# Mutating a nanobody against Pseudomonas immunity protein 50

The starting design is a nanobody that sets all three binding loops against immunity protein 50 of a Pseudomonas polymorphic toxin system.

Target: MMFYYVEPEVAGGLGDGAVMDTAVNPPLVSELEYEFSGWLGDELLESFPCFVVTKNLAAALMRYQFTGFVLDAVVVTKTEEFNIIHPSTILPGFHWLKVHGVAGVSDFGIAQDCRLVVSEVALGVIRGCRFDHADVEVYSKA

Starting nanobody: QVQLVESGGGLVQVGGSLRLSCVVSGSDAGSGGWGWYRQAPGKRREMVADIRRKHRQNYAGSVKGRFTISRDNAKKTSYLQMNNVKPEDTGVYYCRLHYGGEYWGQGTQVTVSS

Backbone model:
């Protein structure tokens, strides 16, 4: 089975409501606020070390028995700049995609360099949604 | 706590080269995303370049082909190699690290003289 590195669109950062421990690598996040500063429309997003998915993509993923993640709540906010640039944009609902799998084994995993790695089948489901601004390359064990 | 220190700024002639460095101190911050920004007098701070982990680099159109961002995770350092500099490259250059939160350096002055 083929696996792929995925570096999703970064549409923002972690807002002030996020709770994290930066004494470890990657930072351990226990409560997530995703603060949008822009959005090009992708349904899988990153703000290191976290990922979020639209409710639409979450639903598509849950129709499969993919391994290596759980979904959790996320608080979504917007920067003042986002509101100025995108005054009429309505954000969809999002879930926190918490990835705990092993890269190259689980359908969702984290590589040693902290990149997301997904199975070919999982990538196919993601590509069924808006996914135009990510960097994707074949995963190979170092 | 995470702290960033820029170095390498100074005076450089038009067409010359300069290398900026940014070192992070604090535990385990080496896996974050790095960026370099600049601010000219009377202008807003603008992105110059960023680099995610090993592979994805992005550049402002005004510096593409002339500047190169890189990182050395073992040294917890990001570099901005500035080649063929122009007068419009003059400004204060700031490094940024995304590591859960956003962290900024104090800035280093780059002045391009003719």
């Amino acid at each position: 089975m083929m696996f792929y590195y995925v570096e999703p669109e970064v549409a923002g950062g972690l807002g002030d409501g996020a709770v994290m421990d930066t004494a470890v690598n990657p930072p351990l996040v226990s409560e997530l606020e995703y603060e949008f500063s822009g959005w090009l429309g992708d349904e899988l997003l990153e703000s290191f070390p976290c990922f979020v998915v639209t409710k639409n993509l979450a639903a598509a993923l849950m129709r499969y028995q993919f391994t290596g993640f759980v979904l959790d709540a996320v608080v979504v906010t917007k920067t003042e700049e986002f509101n100025i640039i995108h005054p009429s944009t309505i954000l969809p609902g999002f879930h926190w995609l918490k990835v705990h799998g092993v890269a190259g084994v689980s359908d969702f995993g984290i590589a040693q360099d902290c990149r997301l790695v997904v199975s070919e089948v999982a990538l196919g489901v993601i590509r069924g949604c808006r996914f135009d601004h990510a960097d994707v390359e074949v995963y190979s064990k170092a | 706590q995470v702290q960033l220190v820029e170095s390498g700024g100074g005076l450089v002639q038009v067409g010359g080269s300069l290398r900026l460095s940014c070192v992070v101190s604090g535990s385990d911050a080496g896996s974050g995303g790095w960026g370099w920004y600049r601010q000219a007098p009377g202008k807003r701070r603008e992105m110059v370049a960023d680099i995610r982990r090993k592979h994805r680099q992005n550049y402002a159109g005004s510096v593409k082909g002339r500047f190169t961002i890189s990182r050395d995770n073992a040294k917890k350092t990001s570099y901005l190699q500035m080649n063929n500099v122009k007068p419009e490259d003059t400004g204060v250059y700031y490094c940024r690290l995304h590591y859960g939160g956003e962290y900024w350096g104090q800035g280093t002055q780059v002045t391009v003289s003719s």

In CDR1, Ser31 meets target Asn25, Phe48 and Cys114. In CDR2, Arg52 and Arg53 form salt bridges with target Glu7 and Glu46, while CDR3 gathers around target Phe48. Numbering is sequential along each chain.

All structures and outcomes here are computed and remain untested by experiment. Each variant builds on the baseline, the best design so far, and only improvements carry forward.

## Lysine 54 to serine, asparagine 58 to lysine, glycine 101 to arginine

Is this variant predicted to outperform the starting design?

Prediction: Yes, and it becomes the baseline. Ser54 adds hydrogen bonds to target Glu7, and Arg101 reaches target Leu14 and Gly15. Lys58 finds no steady partner, though individual contributions cannot be separated.

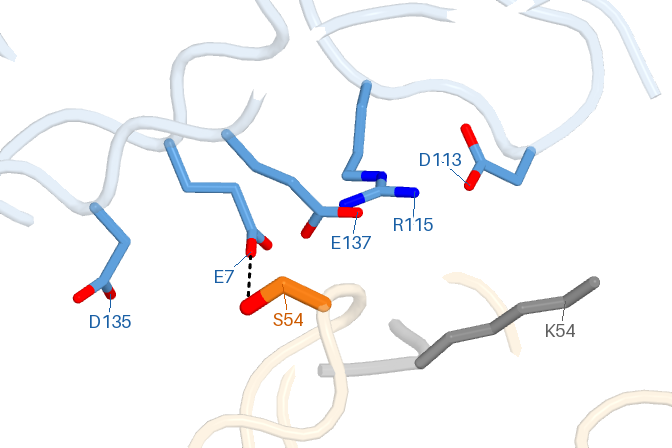
Lysine 54 (gray) to serine (orange), with target residues including Glu7 and Arg115 (blue). Dashes in these pictures mark polar contacts in a single prediction; some don't hold up in repeat predictions, and the text doesn't count them.

## Histidine 98 to asparagine

Does this mutation push modelled affinity up or down?

Prediction: Up, so it stays. Asn98 keeps the hydrogen bond to target Ser47 and adds others to the target backbone at Gly12 and Phe48. Its compact amide probably suits these polar groups better than a ring.

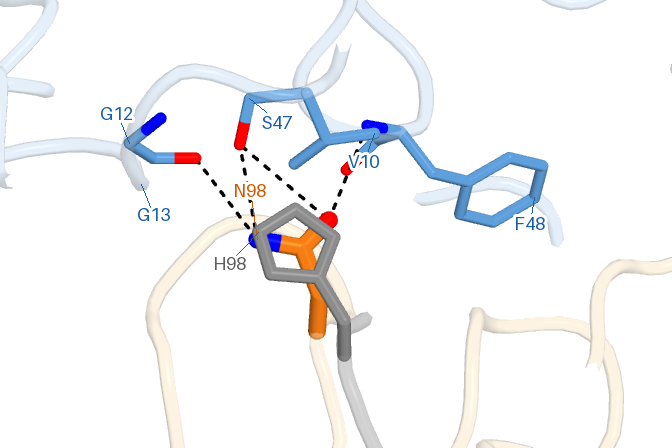
Histidine 98 to asparagine, near target Gly12, Ser47 and Phe48.

## Aspartate 28 to glycine, arginine 52 to tyrosine, tyrosine 103 to methionine

Do these mutations bring stronger predicted binding?

Prediction: No, it weakens greatly. Tyr52 rests against target Glu7 and Asp135 but loses arginine's salt bridges and hydrogen bonds. Gly28 loosens from target Asn25 and Met103 has no steady contact, so all three may contribute.

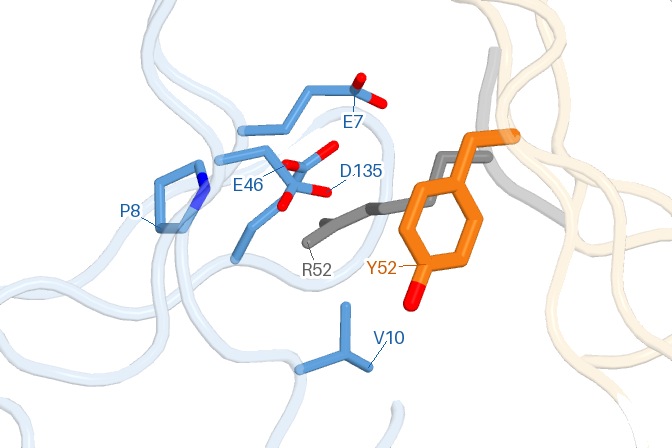
Arginine 52 to tyrosine, near target Glu7, Glu46 and Asp135.

## Tyrosine 103 to arginine

Is this variant expected to outperform the baseline?

Prediction: No, it underperforms. Tyr103 only grazes target Met20 and Thr22, and arginine still grazes the latter. The cost may be indirect, since binder Arg53 and Asn98 lose hydrogen bonds.

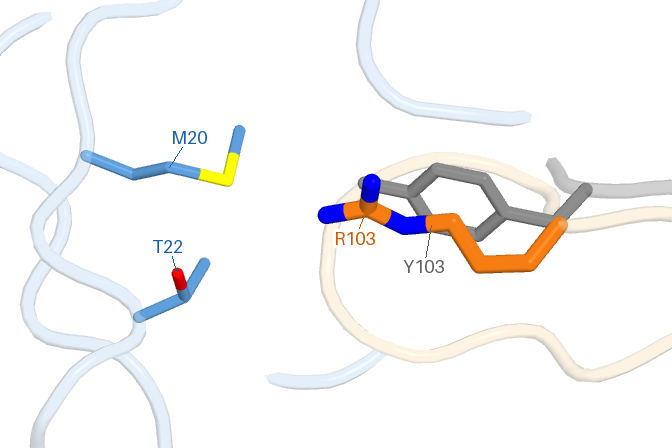
Tyrosine 103 to arginine, near target Met20 and Thr22.

## Serine 31 to phenylalanine

Which way does computed affinity move?

Prediction: Neither way, it seems. Phe31 trades a hydrogen bond to target Asn25 for packing against target Asn25, Phe48, Asp113 and Cys114, perhaps an even exchange.

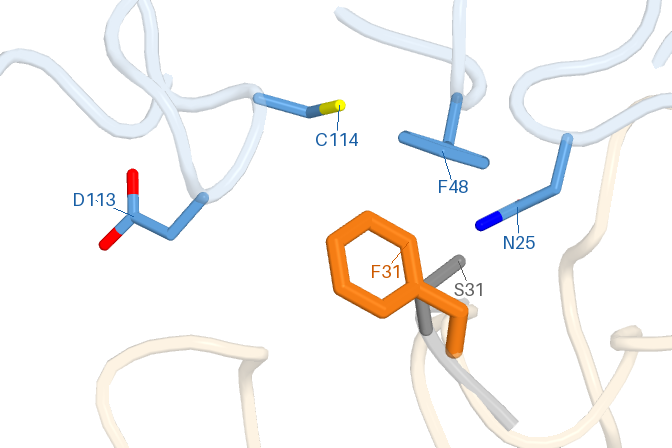
Serine 31 to phenylalanine, near target Asn25 and Phe48.

## Arginine 52 to asparagine, asparagine 98 to isoleucine, arginine 101 to tyrosine

Does stronger modelled binding result?

Prediction: No, it is much weaker. Asn52 hydrogen-bonds to target Asp135 but cannot form salt bridges, and nonpolar Ile98 gives up asparagine's hydrogen bonds. Tyr101 retains contact with target Ala18 and Met20.

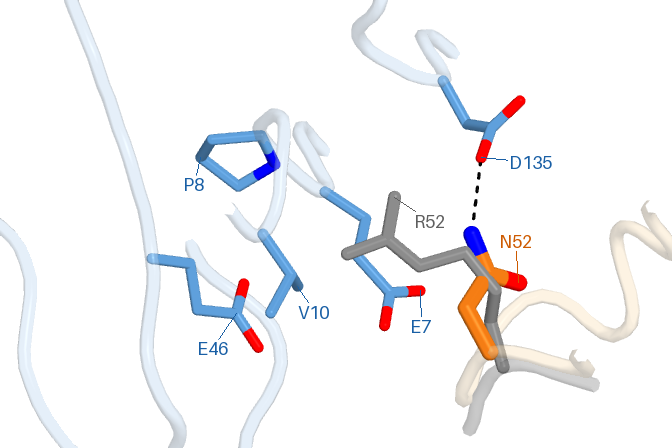
Arginine 52 to asparagine, near target Glu7 and Asp135.

## Glycine 32 to asparagine, glycine 100 to glutamate

Is this pair predicted to beat the baseline?

Prediction: No, it falls far short. Asn32 packs against target Phe48, while Glu100 keeps its backbone bonds but places a charge against target Leu14 and Met20. That oily patch probably compensates poorly for the water a carboxylate sheds.

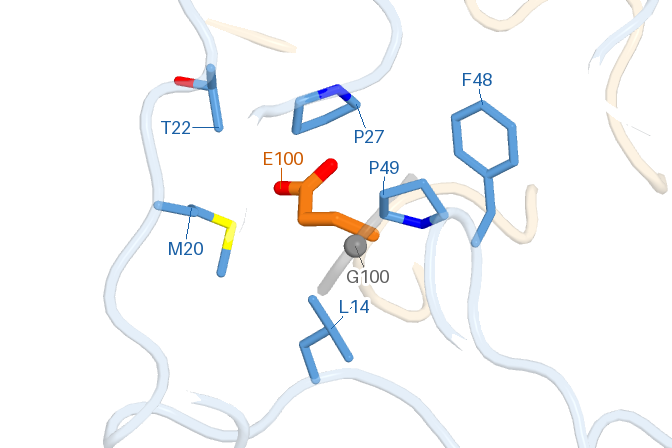
Glycine 100 to glutamate, near target Leu14 and Met20.

## Arginine 52 to histidine, glycine 100 to phenylalanine

Would you expect affinity to rise or fall?

Prediction: It falls sharply, and the model cannot place the nanobody reliably. Histidine may miss arginine's acidic partners, or phenylalanine may be too bulky, but no contacts settle this.

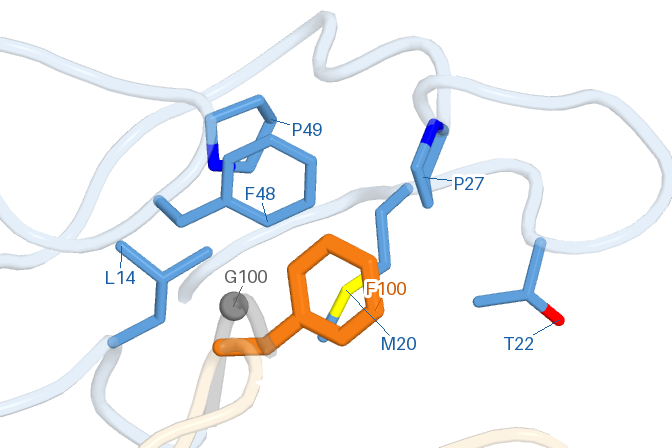
Glycine 100 to phenylalanine, near target Leu14, Met20 and Phe48.

## Serine 54 to tryptophan, arginine 96 to phenylalanine, asparagine 98 to lysine

Do these mutations strengthen computed binding?

Prediction: No, it weakens greatly, with no dependable bound structure. In the baseline, Arg96 has no steady partner, but Ser54 and Asn98 make hydrogen bonds that larger replacements could disrupt.

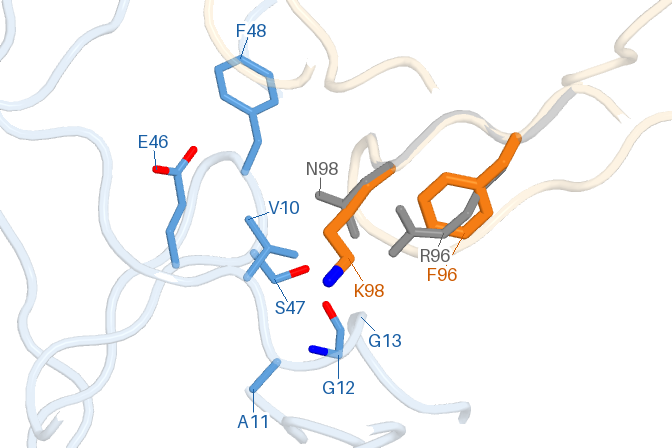
Asparagine 98 to lysine and arginine 96 to phenylalanine, overlaid on the baseline pose near target Val10 and Ser47.

## Tyrosine 103 to alanine

Does this variant outperform the baseline in the model?

Prediction: No, it does far worse. Ala103 makes no steady contact, and binder Gly100 loses its bond to target Ser47. Tyrosine's faint contacts do not explain so large a drop; it may support the loop's shape.

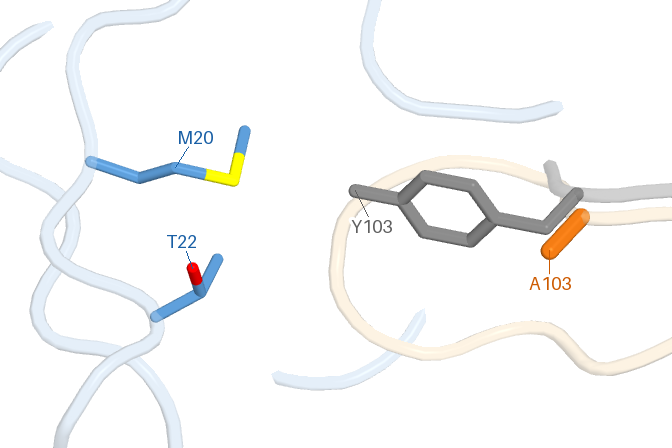
Tyrosine 103 to alanine, near target Met20 and Thr22.

## Arginine 56 to lysine, glycine 100 to leucine, glutamate 102 to aspartate

Does predicted affinity go up or down?

Prediction: Up, and all three carry forward. Leu100 keeps its backbone bonds and nestles against target Leu14, Met20, Pro27 and Pro49, a plausible hydrophobic gain. Asp102 adds a hydrogen bond to target Ser37 and Lys56 pairs with target Glu7 and Glu137, so credit may be shared.

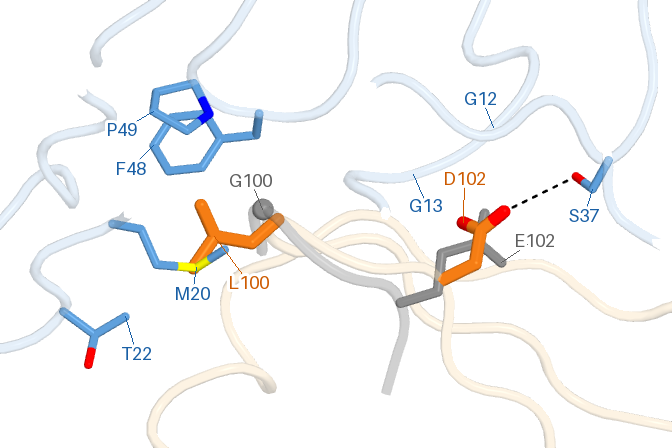
Glycine 100 to leucine and glutamate 102 to aspartate, near target Met20, Ser37 and Pro49.

## Lysine 56 to histidine, lysine 58 to tryptophan

Should we expect stronger binding?

Prediction: No, it roughly matches the baseline. His56 hydrogen-bonds to target Glu137, while Trp58 loses touch with target His133 and Asp135. Both lysines' salt bridges vanish, suggesting they are dispensable.

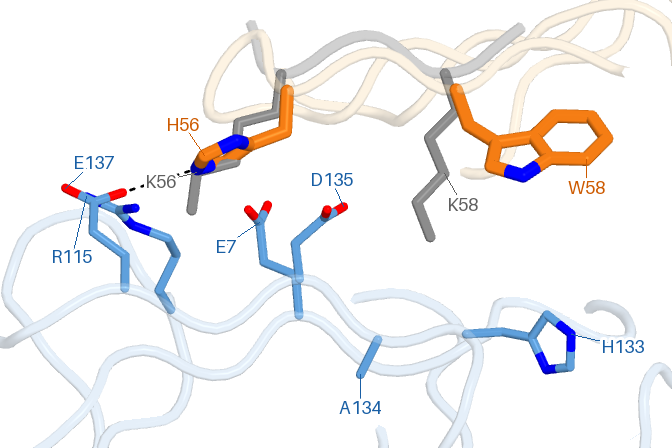
Lysine 56 to histidine and lysine 58 to tryptophan, near target Asp135 and Glu137.

## Arginine 53 to leucine, arginine 101 to asparagine

Is this variant computed to surpass the baseline?

Prediction: No, it underperforms. Leu53 exchanges target Phe48 and Asp113 for Glu7 and Arg115. The shorter, neutral Asn101 loses the hydrogen bond to target Gly15 and the salt bridge to target Asp16.

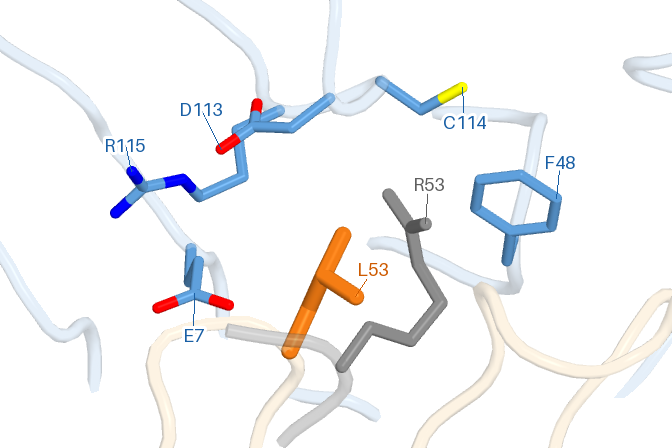
Arginine 53 to leucine, near target Phe48, Asp113 and Arg115.

## Arginine 52 to lysine, serine 54 to isoleucine, asparagine 98 to aspartate

In which direction does modelled affinity shift?

Prediction: Steeply down, with no trustworthy placement. Lysine keeps the charge but offers fewer hydrogen bonds, isoleucine lacks serine's hydroxyl, and aspartate cannot donate as asparagine does. Any of these could matter.

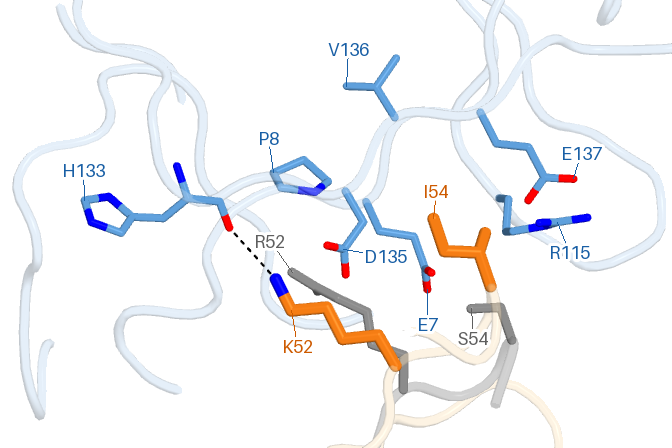
Arginine 52 to lysine and serine 54 to isoleucine, near target Glu7 and Asp135.

## Alanine 29 to isoleucine, glycine 33 to tyrosine

Does this pair tighten predicted binding?

Prediction: Yes, and both join the baseline. Neither original residue steadily touches the target, nor does Ile29, but Tyr33 now leans on target Val10, probably burying nonpolar surface. Binder Arg96 and Arg101 also gain bonds to the target backbone.

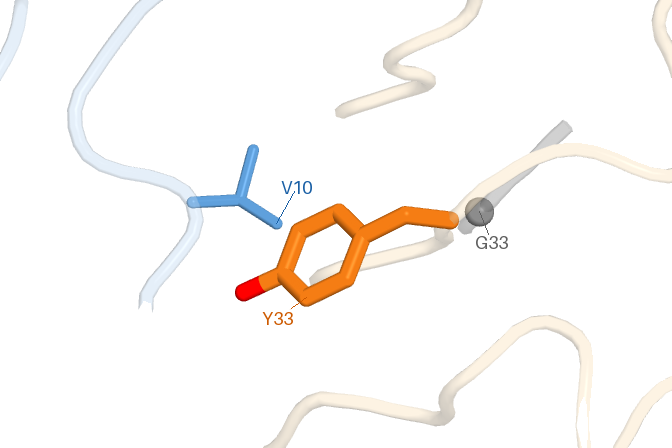
Glycine 33 to tyrosine, near target Val10.

## Serine 31 to phenylalanine, arginine 53 to lysine

Is computed affinity pushed up or down?

Prediction: Apparently neither. Phe31 gains packing against target Phe48, Asp113 and Cys114. Lys53 loses arginine's hydrogen bonds to the latter two but pairs with target Glu46, so gains and losses may cancel.

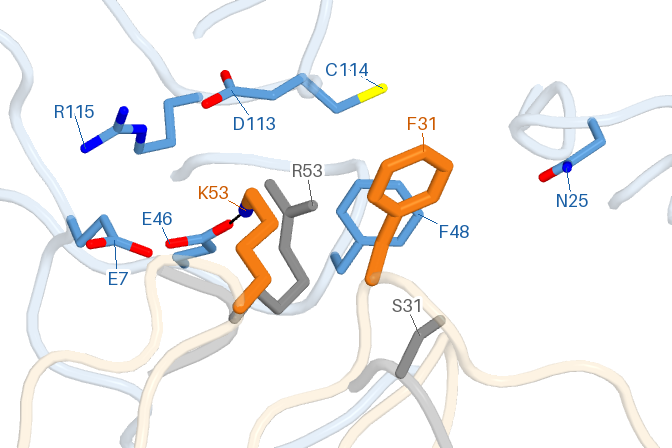
Serine 31 to phenylalanine and arginine 53 to lysine, near target Glu46, Phe48 and Cys114.

## Arginine 96 to histidine, leucine 100 to lysine

Is stronger binding expected here?

Prediction: No, it is far weaker, and the pose becomes uncertain. Lys100 would bring charge into leucine's hydrophobic patch, and His96 may not reach the backbone of target Val10.

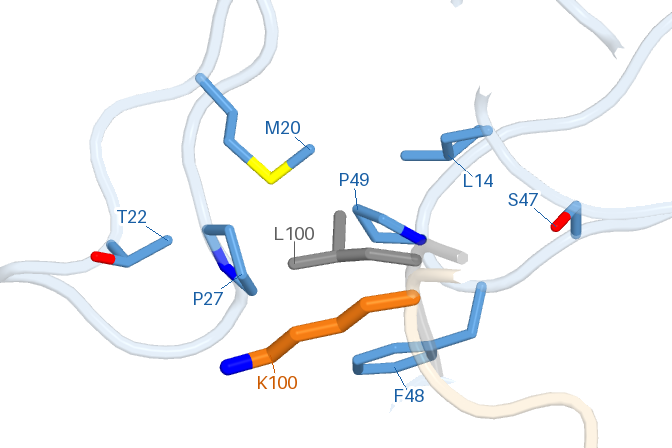
Leucine 100 to lysine, near target Leu14, Met20 and Pro49.

## What the target wants

The best design, predicted to bind far better than the start, is the variant that adds Ile29 and Tyr33 to the retained Ser54, Lys56, Lys58, Asn98, Leu100, Arg101 and Asp102.

Final nanobody: QVQLVESGGGLVQVGGSLRLSCVVSGSDIGSGYWGWYRQAPGKRREMVADIRRSHKQKYAGSVKGRFTISRDNAKKTSYLQMNNVKPEDTGVYYCRLNYLRDYWGQGTQVTVSS

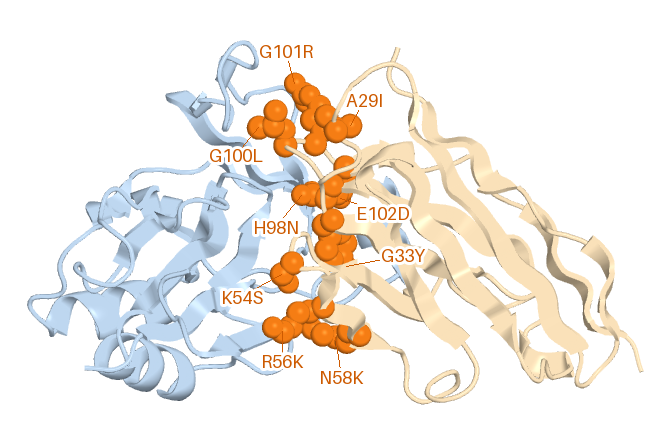
The final complex, with the target pale blue, the binder pale orange and mutated side chains as orange spheres.

In CDR2, the predictions favor long, positive Arg52 and small, polar Ser54 facing the acidic surface around target Glu7 and Asp135. In CDR3, they favor a neutral amide at 98 for target Gly12 and Ser47, leucine at 100 for the hydrophobic patch, and arginine at 101 for target Asp16. Aromatic Tyr33 and Tyr99 cover target Val10 and Phe48, respectively. Binder positions 31, 56 and 58 appear more forgiving.

The predictions argue against replacing Arg52 or Asn98 and against a charge or large ring at 100, although that evidence comes from combined mutations. Single mutations support keeping Tyr103, despite how little of the target it touches.